The starting design is an antibody Fv modeled against the PAZ domain of rice argonaute 3. Its light chain (LC) lies across a patch of aromatic and basic residues, while its heavy chain (HC) meets a neighboring helix and loop.

Target: SVLDLVKTMKFMEYPLLEDQLKKLNNALKGLCVTVSHRKTEEKYTVKGLTDKPADQITFKDSKSGQTTKLIEYYKETYKKEIEHPMLPCLDLSKSKSKQNYVPIEFCNIPE

Starting design: VH: QVQLVQSGAEVKKPGSSVKVSCKASGYTFTSYGYSWVRQAPGQGLEYLGYINVSKDNTNYNDKFKGRVTITADKSTSTAYMELSSLRSEDTAVYYCARDSSKTGSHGMEVWGQGTMVTVSS VL: DVVMTQSPLSLPVTLGQPASISCRSSQSLLNQFGDDDLYWFQQRPGQSPRRLIYKNFLRASGVPDRFSGSGSGTDFTLKISRVEAEDVGVYYCMQDVQAPFTFGQGTKLEIK

This is the structural model for those sequences.
């Protein structure tokens, strides 16, 4: 998994230093990954890491105008607690208009 | 046991109003939103609006906006939908359904038993 | 408003055989988390609707695994791998990507 690669690089302490983020980004950028929390075989190209840790990523809900945390969405929708909330997410977006940020622990390198 | 229990059937004359209640039990009422949906006899489902109880905000389908009022009473764990200026085409079963108030997801996870409202002269 | 179009509107099925119901939306249902805001409901005769599938592929609690959702964006399918007698009823797709939330016309599933 991508998380296993991150563990090999020993980047599990919060918050990651700027140098650690650059090294991690360089190691992961361009990688082909799949996601484990959705029923899909779709493959994504890692565009990079998010600037913020998973627990600080928020989205504005256009229907209510309310801010929703990514980790709350995962808990409610997928019934999954994020085990590594202080790690950044992978940016798996395919276009500028469709953000797709996924916590590293749900990303796998296909065989 | 998570449950939504609605008020009983109503027969109304055109031009009057109806207020349907939806009492929640088995969970924290204020943690969720509540949508209202109706179904005319032999017809499909039609969204009326919702209330986000924790944020005290509402949304109405513009088709009904001038006639629909959705409220909640936190002390009794009850949501309400009032439809005014009733017409014969408002004859339908009215449902309440529980949504999420925190993620913007409205998925209508739990449904009440429905309240038949008949509008006739 | 997002228009939801189901097909077929009537679906007679032999007991034990698979069934598929199509739902198409007039615009993308993809939300900012990468999921489709698409839901499937079952309404058995004389009953309230019951949620089967949320976010296109997640089964609601207590829903048998013979029910599954597929598709993405604007084109979605509810599949029943082996139809049982208790599956008789009307099936609706719904979107909540934007208000007003809208339903398909319904698909009446019957055992022939």
């Amino acid at each position: 998994s991508v998380l296993d690669l991150v563990k090999t690089m020993k980047f599990m302490e919060y918050p990651l230093l700027e140098d650690q983020l650059k090294k991690l980004n360089n190691a992961l950028k361009g990688l082909c990954v799949t996601v484990s929390h959705r029923k899909t075989e779709e493959k994504y190209t890692v565009k990079g890491l998010t600037d913020k840790p998973a627990d600080q990523i928020t989205f504005k809900d256009s229907k209510s105008g309310q801010t929703t945390k990514l980790i709350e969405y995962y808990k409610e929708t997928y019934k999954k607690e994020i085990e590594h909330p202080m790690l950044p997410c992978l940016d798996l977006s395919k276009s500028k208009s469709k953000q797709n940020y996924v916590p590293i622990e749900f990303c796998n390198i296909p065989e | 046991q998570v449950q939504l229990v609605q008020s009983g059937a109503e027969v109304k004359k055109p031009g009057s109003s109806v207020k349907v209640s939806c009492k929640a039990s088995g969970y924290t009422f204020t943690s969720y939103g509540y949508s209202w949906v109706r179904q005319a006899p032999g017809q499909g489902l039609e969204y009326l609006g919702y209330i986000n109880v924790s944020k005290d905000n509402t949304n109405y389908n513009d088709k009904f906006k001038g006639r629909v009022t959705i409220t909640a009473d936190k002390s009794t764990s009850t949501a309400y939908m009032e439809l005014s200026s009733l017409r014969s085409e408002d004859t339908a079963v009215y449902y309440c359904a529980r949504d999420s108030s925190k993620t913007g997801s409205h998925g209508m996870e739990v449904w009440g038993q429905g309240t038949m409202v008949t509008v006739s002269s | 408003d997002v228009v939801m179009t189901q097909s077929p509107l009537s679906l007679p099925v032999t007991l034990g055989q698979p069934a598929s119901i199509s739902c198409r939306s007039s615009q993308s249902l993809l939300n900012q988390f990468g999921d489709d805001d698409l839901y499937w409901f079952q309404q058995r005769p004389g009953q309230s609707p019951r949620r089967l599938i949320y976010k296109n592929f997640l089964r609601a609690s207590g829903v048998p695994d013979r029910f599954s959702g597929s598709g993405s964006g604007t084109d979605f399918t509810l599949k029943i791998s082996r139809v049982e007698a208790e599956d008789v009823g009307v099936y609706y797709c719904m979107q909540d990507v934007q208000a007003p939330f809208t339903f398909g016309q319904g698909t009446k599933l019957e055992i022939k």

Binder residues carry HC or LC, and unprefixed residues are the target's. Numbering is sequential along each chain. LC F33 rests on F59 and Y73, and LC D35 forms a salt bridge with R38 and hydrogen bonds with Y73 and Y78. CDR-H3 reaches the helix at E76, and both chains touch the loop residue K63. All structures here are computed, and every statement about binding is a prediction from a modeled interface, not a measurement.

Each step alters the parent sequence, the best design so far.

## Step 1: HC 52 and LC 101

HC N52 in CDR-H2 grazes Q66, and LC F101 in CDR-L3 lies against K63. What do HC N52->Q and LC F101->Y do together?

Predicted affinity is about the same, so the parent sequence stays. The glutamine rests on S64, and the tyrosine keeps the contact with K63.

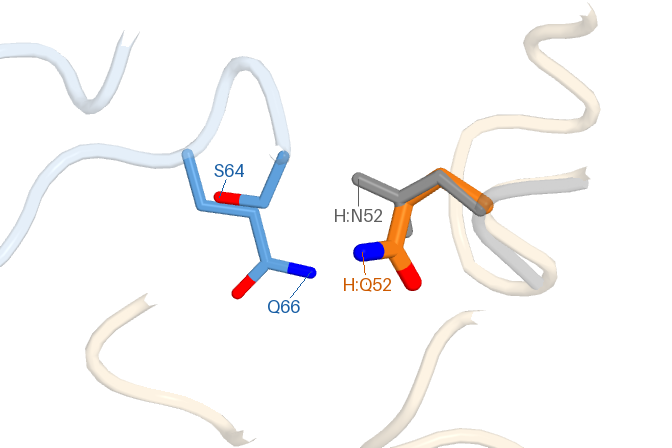
HC N52->Q near S64 and Q66, with the old binder laid onto the new pose, the old side chain gray, the new one orange and target residues blue. Throughout, dashed lines are the polar contacts of just the one model drawn; the text goes by what most predictions agree on, which may be fewer bonds.

## Step 2: HC 57 and LC 101

HC N57 in CDR-H2 only brushes S64. How does HC N57->F fare alongside LC F101->Y?

The pair leaves predicted affinity level and is dropped. HC F57 covers S64 and G65 while LC Y101 touches K63, but the added packing brings no evident gain here.

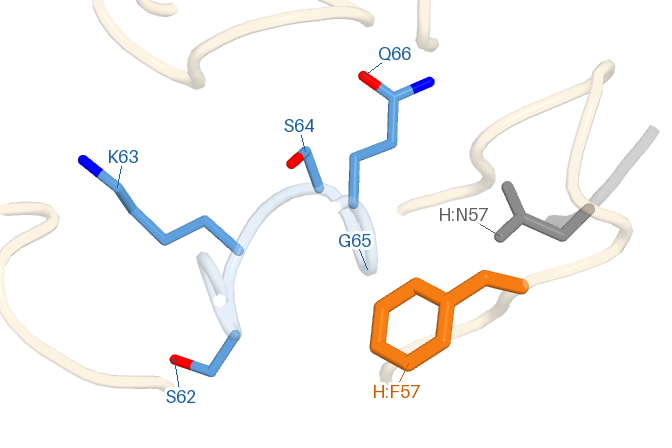
HC N57->F beside the target stretch from S62 to Q66.

## Step 3: LC 101

What happens with LC F101->Y alone, adding a hydroxyl to the ring against K63?

Predicted affinity hardly moves, and phenylalanine stays. Tyrosine makes the same contact, suggesting that the hydroxyl adds little.

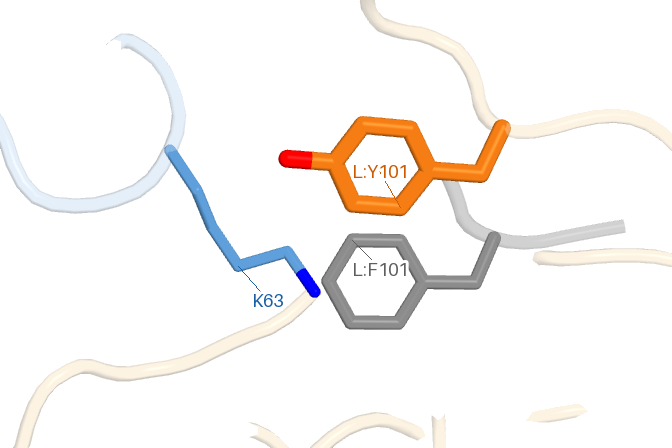
LC F101->Y next to K63.

## Step 4: LC 28 and LC 32

In CDR-L1, LC S28 has no lasting contact, while LC Q32 touches F59 and hydrogen-bonds to the K60 backbone. What follows from LC S28->Q with LC Q32->W?

There is no clear difference in predicted affinity, and neither is kept. LC Q28 finds no partner. The tryptophan lies against F59 and Q99 but gives up the backbone bond.

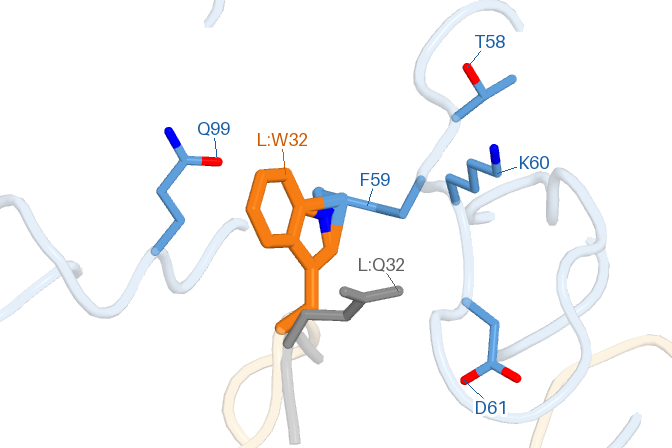
LC Q32->W among F59, K60 and Q99.

## Step 5: HC 103

HC T103 in CDR-H3 touches T68, E72, Y73 and E76, and hydrogen-bonds to E76. Does removing a methyl group through HC T103->S matter?

Predicted affinity holds steady, so the parent sequence stands. Serine keeps the E76 bond and uses its backbone to bond with T68 and E76, perhaps offsetting the lost packing.

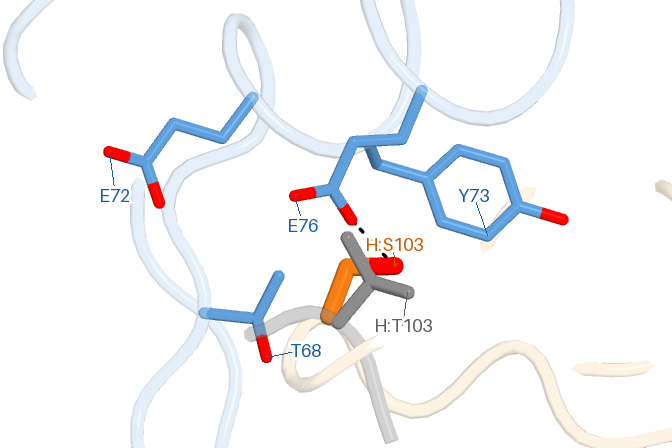
HC T103->S with T68, E72, Y73 and E76.

## Step 6: LC 32

LC Q32 still meets F59 and the K60 backbone. What does LC Q32->W do by itself?

Predicted affinity is lower, and the change is discarded. Tryptophan retains only the F59 contact. The lost hydrogen bond may go uncompensated here, whereas in step 4 the ring also reaches Q99.

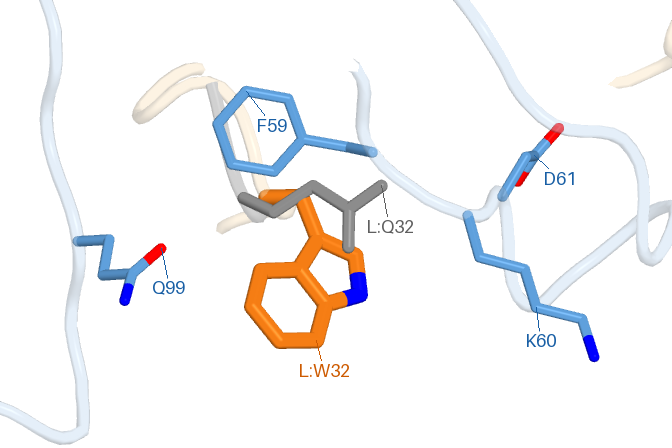
LC Q32->W near F59, K60, D61 and Q99.

## Step 7: LC 28

LC S28 has no steady partner on the target. Can LC S28->D make a difference?

It can: predicted affinity is higher, and the change enters the parent sequence. The aspartate only just reaches K98, and HC Y50 now rests on S64. Attraction to the lysine is a plausible reason, since opposite charges interact without tight contact.

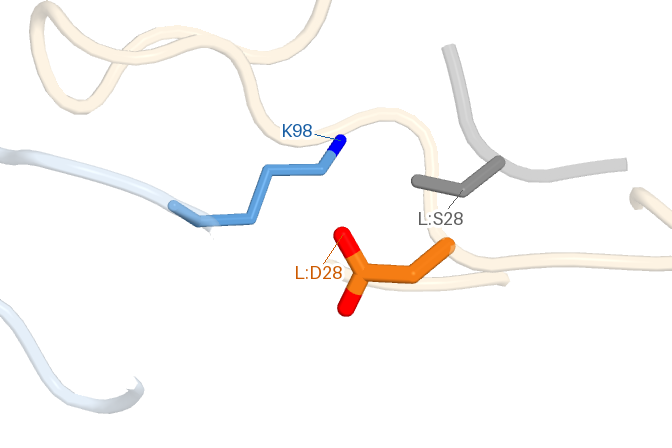
LC S28->D near K98.

## Step 8: HC 57 and HC 103

HC N57 now skims K63 and S64. HC T103 touches T68, Y73 and E76, with hydrogen bonds to T68 and E76. What comes of combining HC N57->F and HC T103->S?

The combination gives higher predicted affinity, and both are carried forward. The ring spreads over K63, S64 and G65, while serine touches E72 and keeps its bond to E76. Neither helps in its earlier setting, so the gain may depend on their pairing or on LC D28.

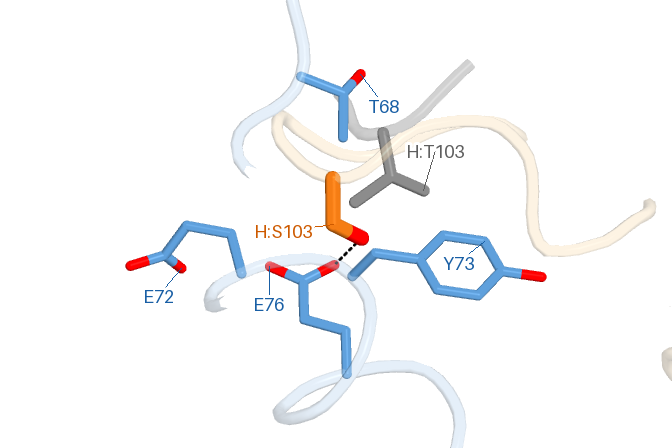
HC T103->S beside T68, E72, Y73 and E76.

## Step 9: LC 57 and LC 96

LC F57 in CDR-L2 lies along R38 and K39. LC D96 in CDR-L3 holds K63 through a salt bridge and a backbone hydrogen bond. How does the design respond to LC F57->Q with LC D96->Q?

Predicted affinity is far lower, and both are rejected. The binder shifts, with LC Q57 scarcely reaching K39 and LC Q96 holding K63 by a hydrogen bond alone. Losing a ring against two long basic side chains may be costly, though the two changes cannot be separated.

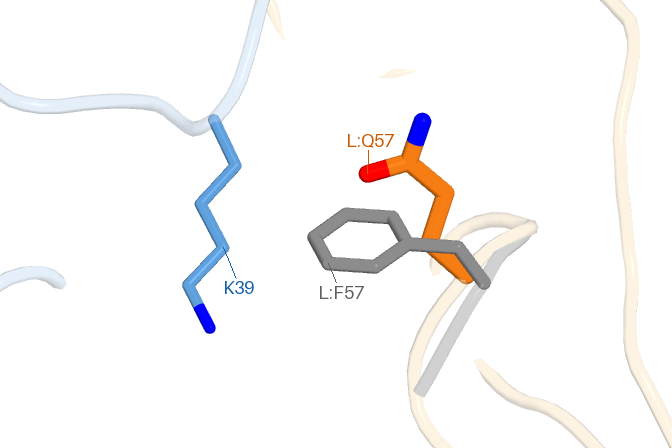
LC F57->Q near K39, with the old binder laid onto the new pose.

## Step 10: HC 55

HC K55 in CDR-H2 now makes only glancing contact with G65 and Q66. What about the shorter, neutral side chain of HC K55->N?

Predicted affinity is essentially unchanged, and lysine remains. Asparagine bonds to the G65 backbone, but LC Y54 loses its hold on T77, so gains and losses may cancel.

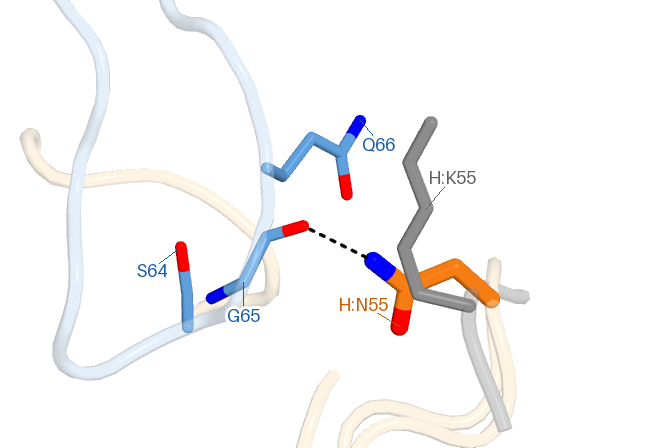
HC K55->N with S64, G65 and Q66.

## Step 11: LC 96 and LC 99

LC D96 still pairs with K63, while nearby LC A99 has no stable contact. Where do LC D96->G and LC A99->V lead?

They lead to higher predicted affinity, and both join the parent sequence. Glycine hardly meets K63, but valine presses against it, and the resulting model has LC D37 in a salt bridge with that lysine. Packing against K63 with another acid at hand may make LC D96 dispensable, although neither change is tested alone.

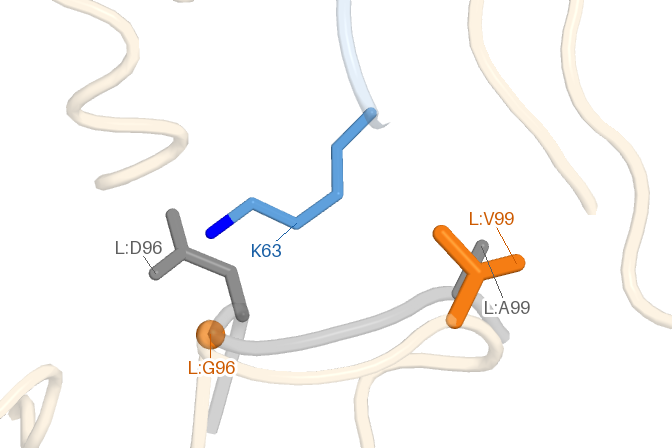
LC D96->G and LC A99->V around K63.

## Step 12: HC 103 and LC 34

HC S103 touches Y73 and hydrogen-bonds to E76, while LC G34 in CDR-L1 grazes R38, Q99 and N100. What is the effect of HC S103->F with LC G34->W?

Predicted affinity comes out lower, so the small residues stay. Phenylalanine touches F59, T68, E72, Y73 and E76, and tryptophan reaches R38, Y44, K94, K98 and N100. This broader packing may not repay the loss of the serine's bonds to E76, or either ring may crowd its loop.

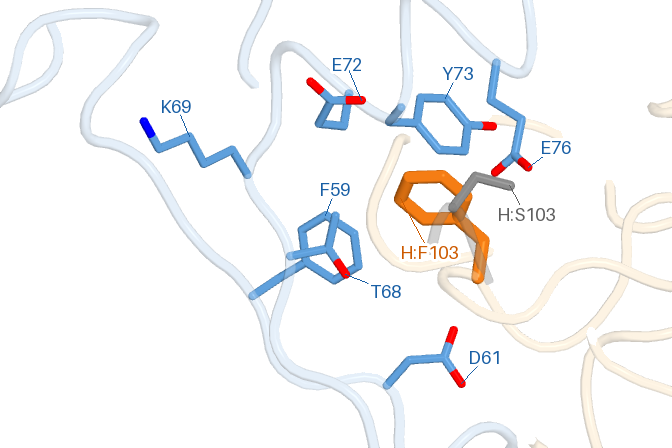
HC S103->F among F59, T68, E72, Y73 and E76.

## Step 13: HC 57 and HC 59

In CDR-H2, HC F57 covers K63, S64 and G65, and HC N59 bonds to the K63 backbone. How do HC F57->S and HC N59->E compare with these?

Predicted affinity is much lower, and neither survives. Serine merely brushes S64, and glutamate makes little contact with K63 despite its opposite charge. Losing both the ring and the backbone bond probably loosens the hold on this loop.

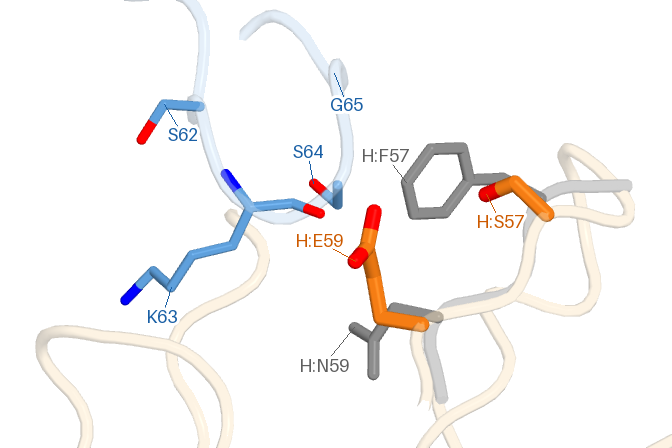
HC F57->S and HC N59->E beside S62, K63, S64 and G65.

## Step 14: HC 59 and LC 30

HC N59 bonds to the K63 backbone, and LC L30 in CDR-L1 uses its own backbone to bond with K98. What results from HC N59->G with LC L30->W?

The result is lower predicted affinity, and the pair is set aside. Tryptophan lies against K98 and N100 and bonds to the Q99 backbone. Glycine loses touch with the target, and its CDR-H2 neighbors lose contacts with S64 and G65, which may outweigh the new packing.

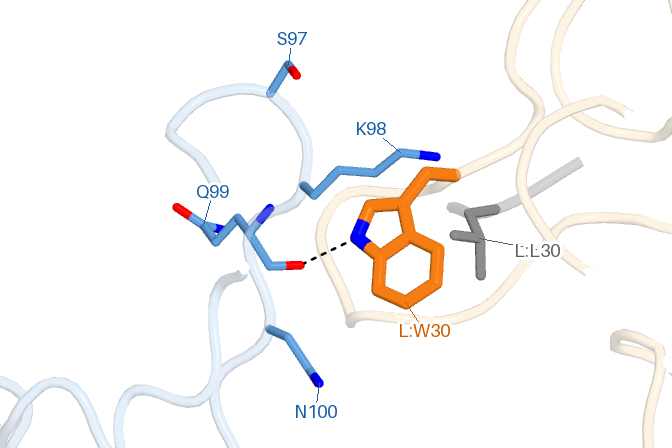
LC L30->W near S97, K98, Q99 and N100.

## Step 15: HC 52

HC N52 now hydrogen-bonds to Q66 and the S64 backbone. What does the longer reach of HC N52->R bring?

Predicted affinity stays much the same, so asparagine is retained. Arginine bonds to Q66 and lies against it but lets go of S64, apparently an even trade.

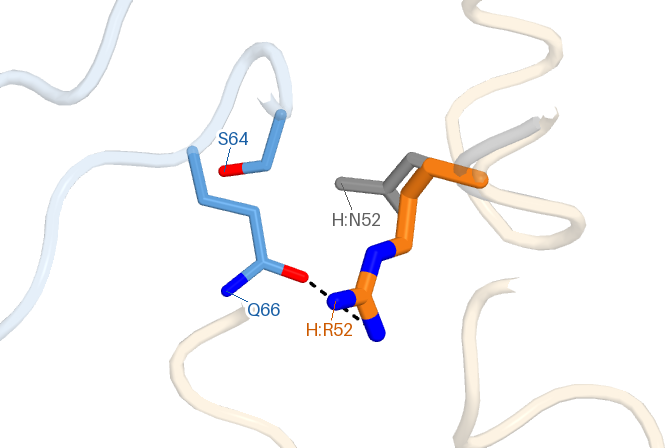
HC N52->R with S64 and Q66.

## Step 16: HC 106 and LC 30

HC H106 in CDR-H3 rests on K63 and S64, and the LC L30 backbone bonds to K98. How do HC H106->Y and LC L30->Y fare?

Predicted affinity is similar, and neither is adopted. HC Y106 adds bonds to D61 and the K63 and S64 backbones, while LC Y30 meets K98 and Q99. Losses elsewhere, including CDR-H3 bonds to E76 and T68, may offset these gains.

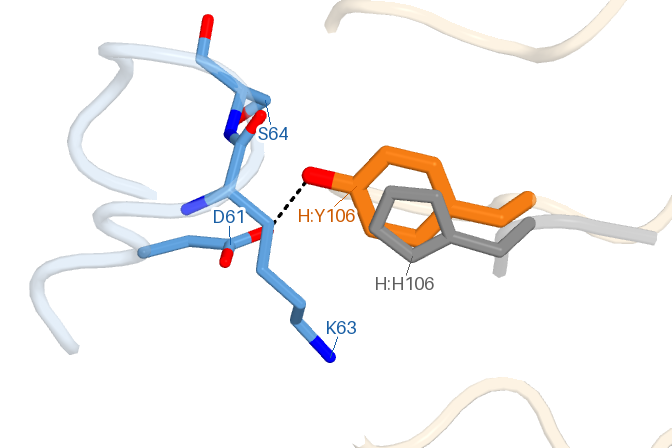
HC H106->Y near D61, K63 and S64.

## What the target wants

The best design comes from step 11 and carries LC S28->D, HC N57->F, HC T103->S, LC D96->G and LC A99->V. Its predicted affinity is far higher than the starting design's, though the interface is modeled with only moderate confidence.

Final design: VH: QVQLVQSGAEVKKPGSSVKVSCKASGYTFTSYGYSWVRQAPGQGLEYLGYINVSKDFTNYNDKFKGRVTITADKSTSTAYMELSSLRSEDTAVYYCARDSSKSGSHGMEVWGQGTMVTVSS VL: DVVMTQSPLSLPVTLGQPASISCRSSQDLLNQFGDDDLYWFQQRPGQSPRRLIYKNFLRASGVPDRFSGSGSGTDFTLKISRVEAEDVGVYYCMQGVQVPFTFGQGTKLEIK

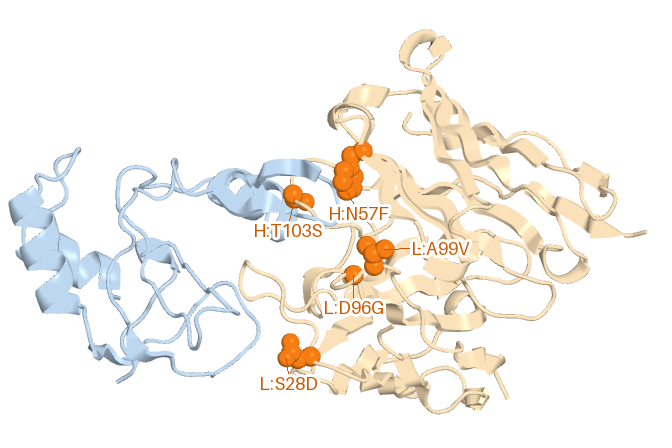
The whole final complex, with the target pale blue, the binder pale orange and side chains that differ from the start as orange spheres.

The predictions favor surrounding the K63 loop with packing groups and backbone hydrogen bonds. That means rings at HC 57 and LC 101, asparagine at HC 59, and valine at LC 99 paired with glycine at LC 96. They also favor an acid at LC 28, which forms a salt bridge with K98 in the final model, and a small hydroxyl side chain at HC 103 facing E76. LC F57 lies along R38 and K39. LC F33 and LC D35 hold the patch around Y73 and R38 in both the starting and final models, though neither is varied.

The changes to avoid, judging mostly from paired changes, are swapping the ring at HC 57 or LC 57 for a polar side chain and trading hydrogen bonds for bulk at LC 32 or HC 103. On this target, touching more residues does not by itself make predicted affinity higher.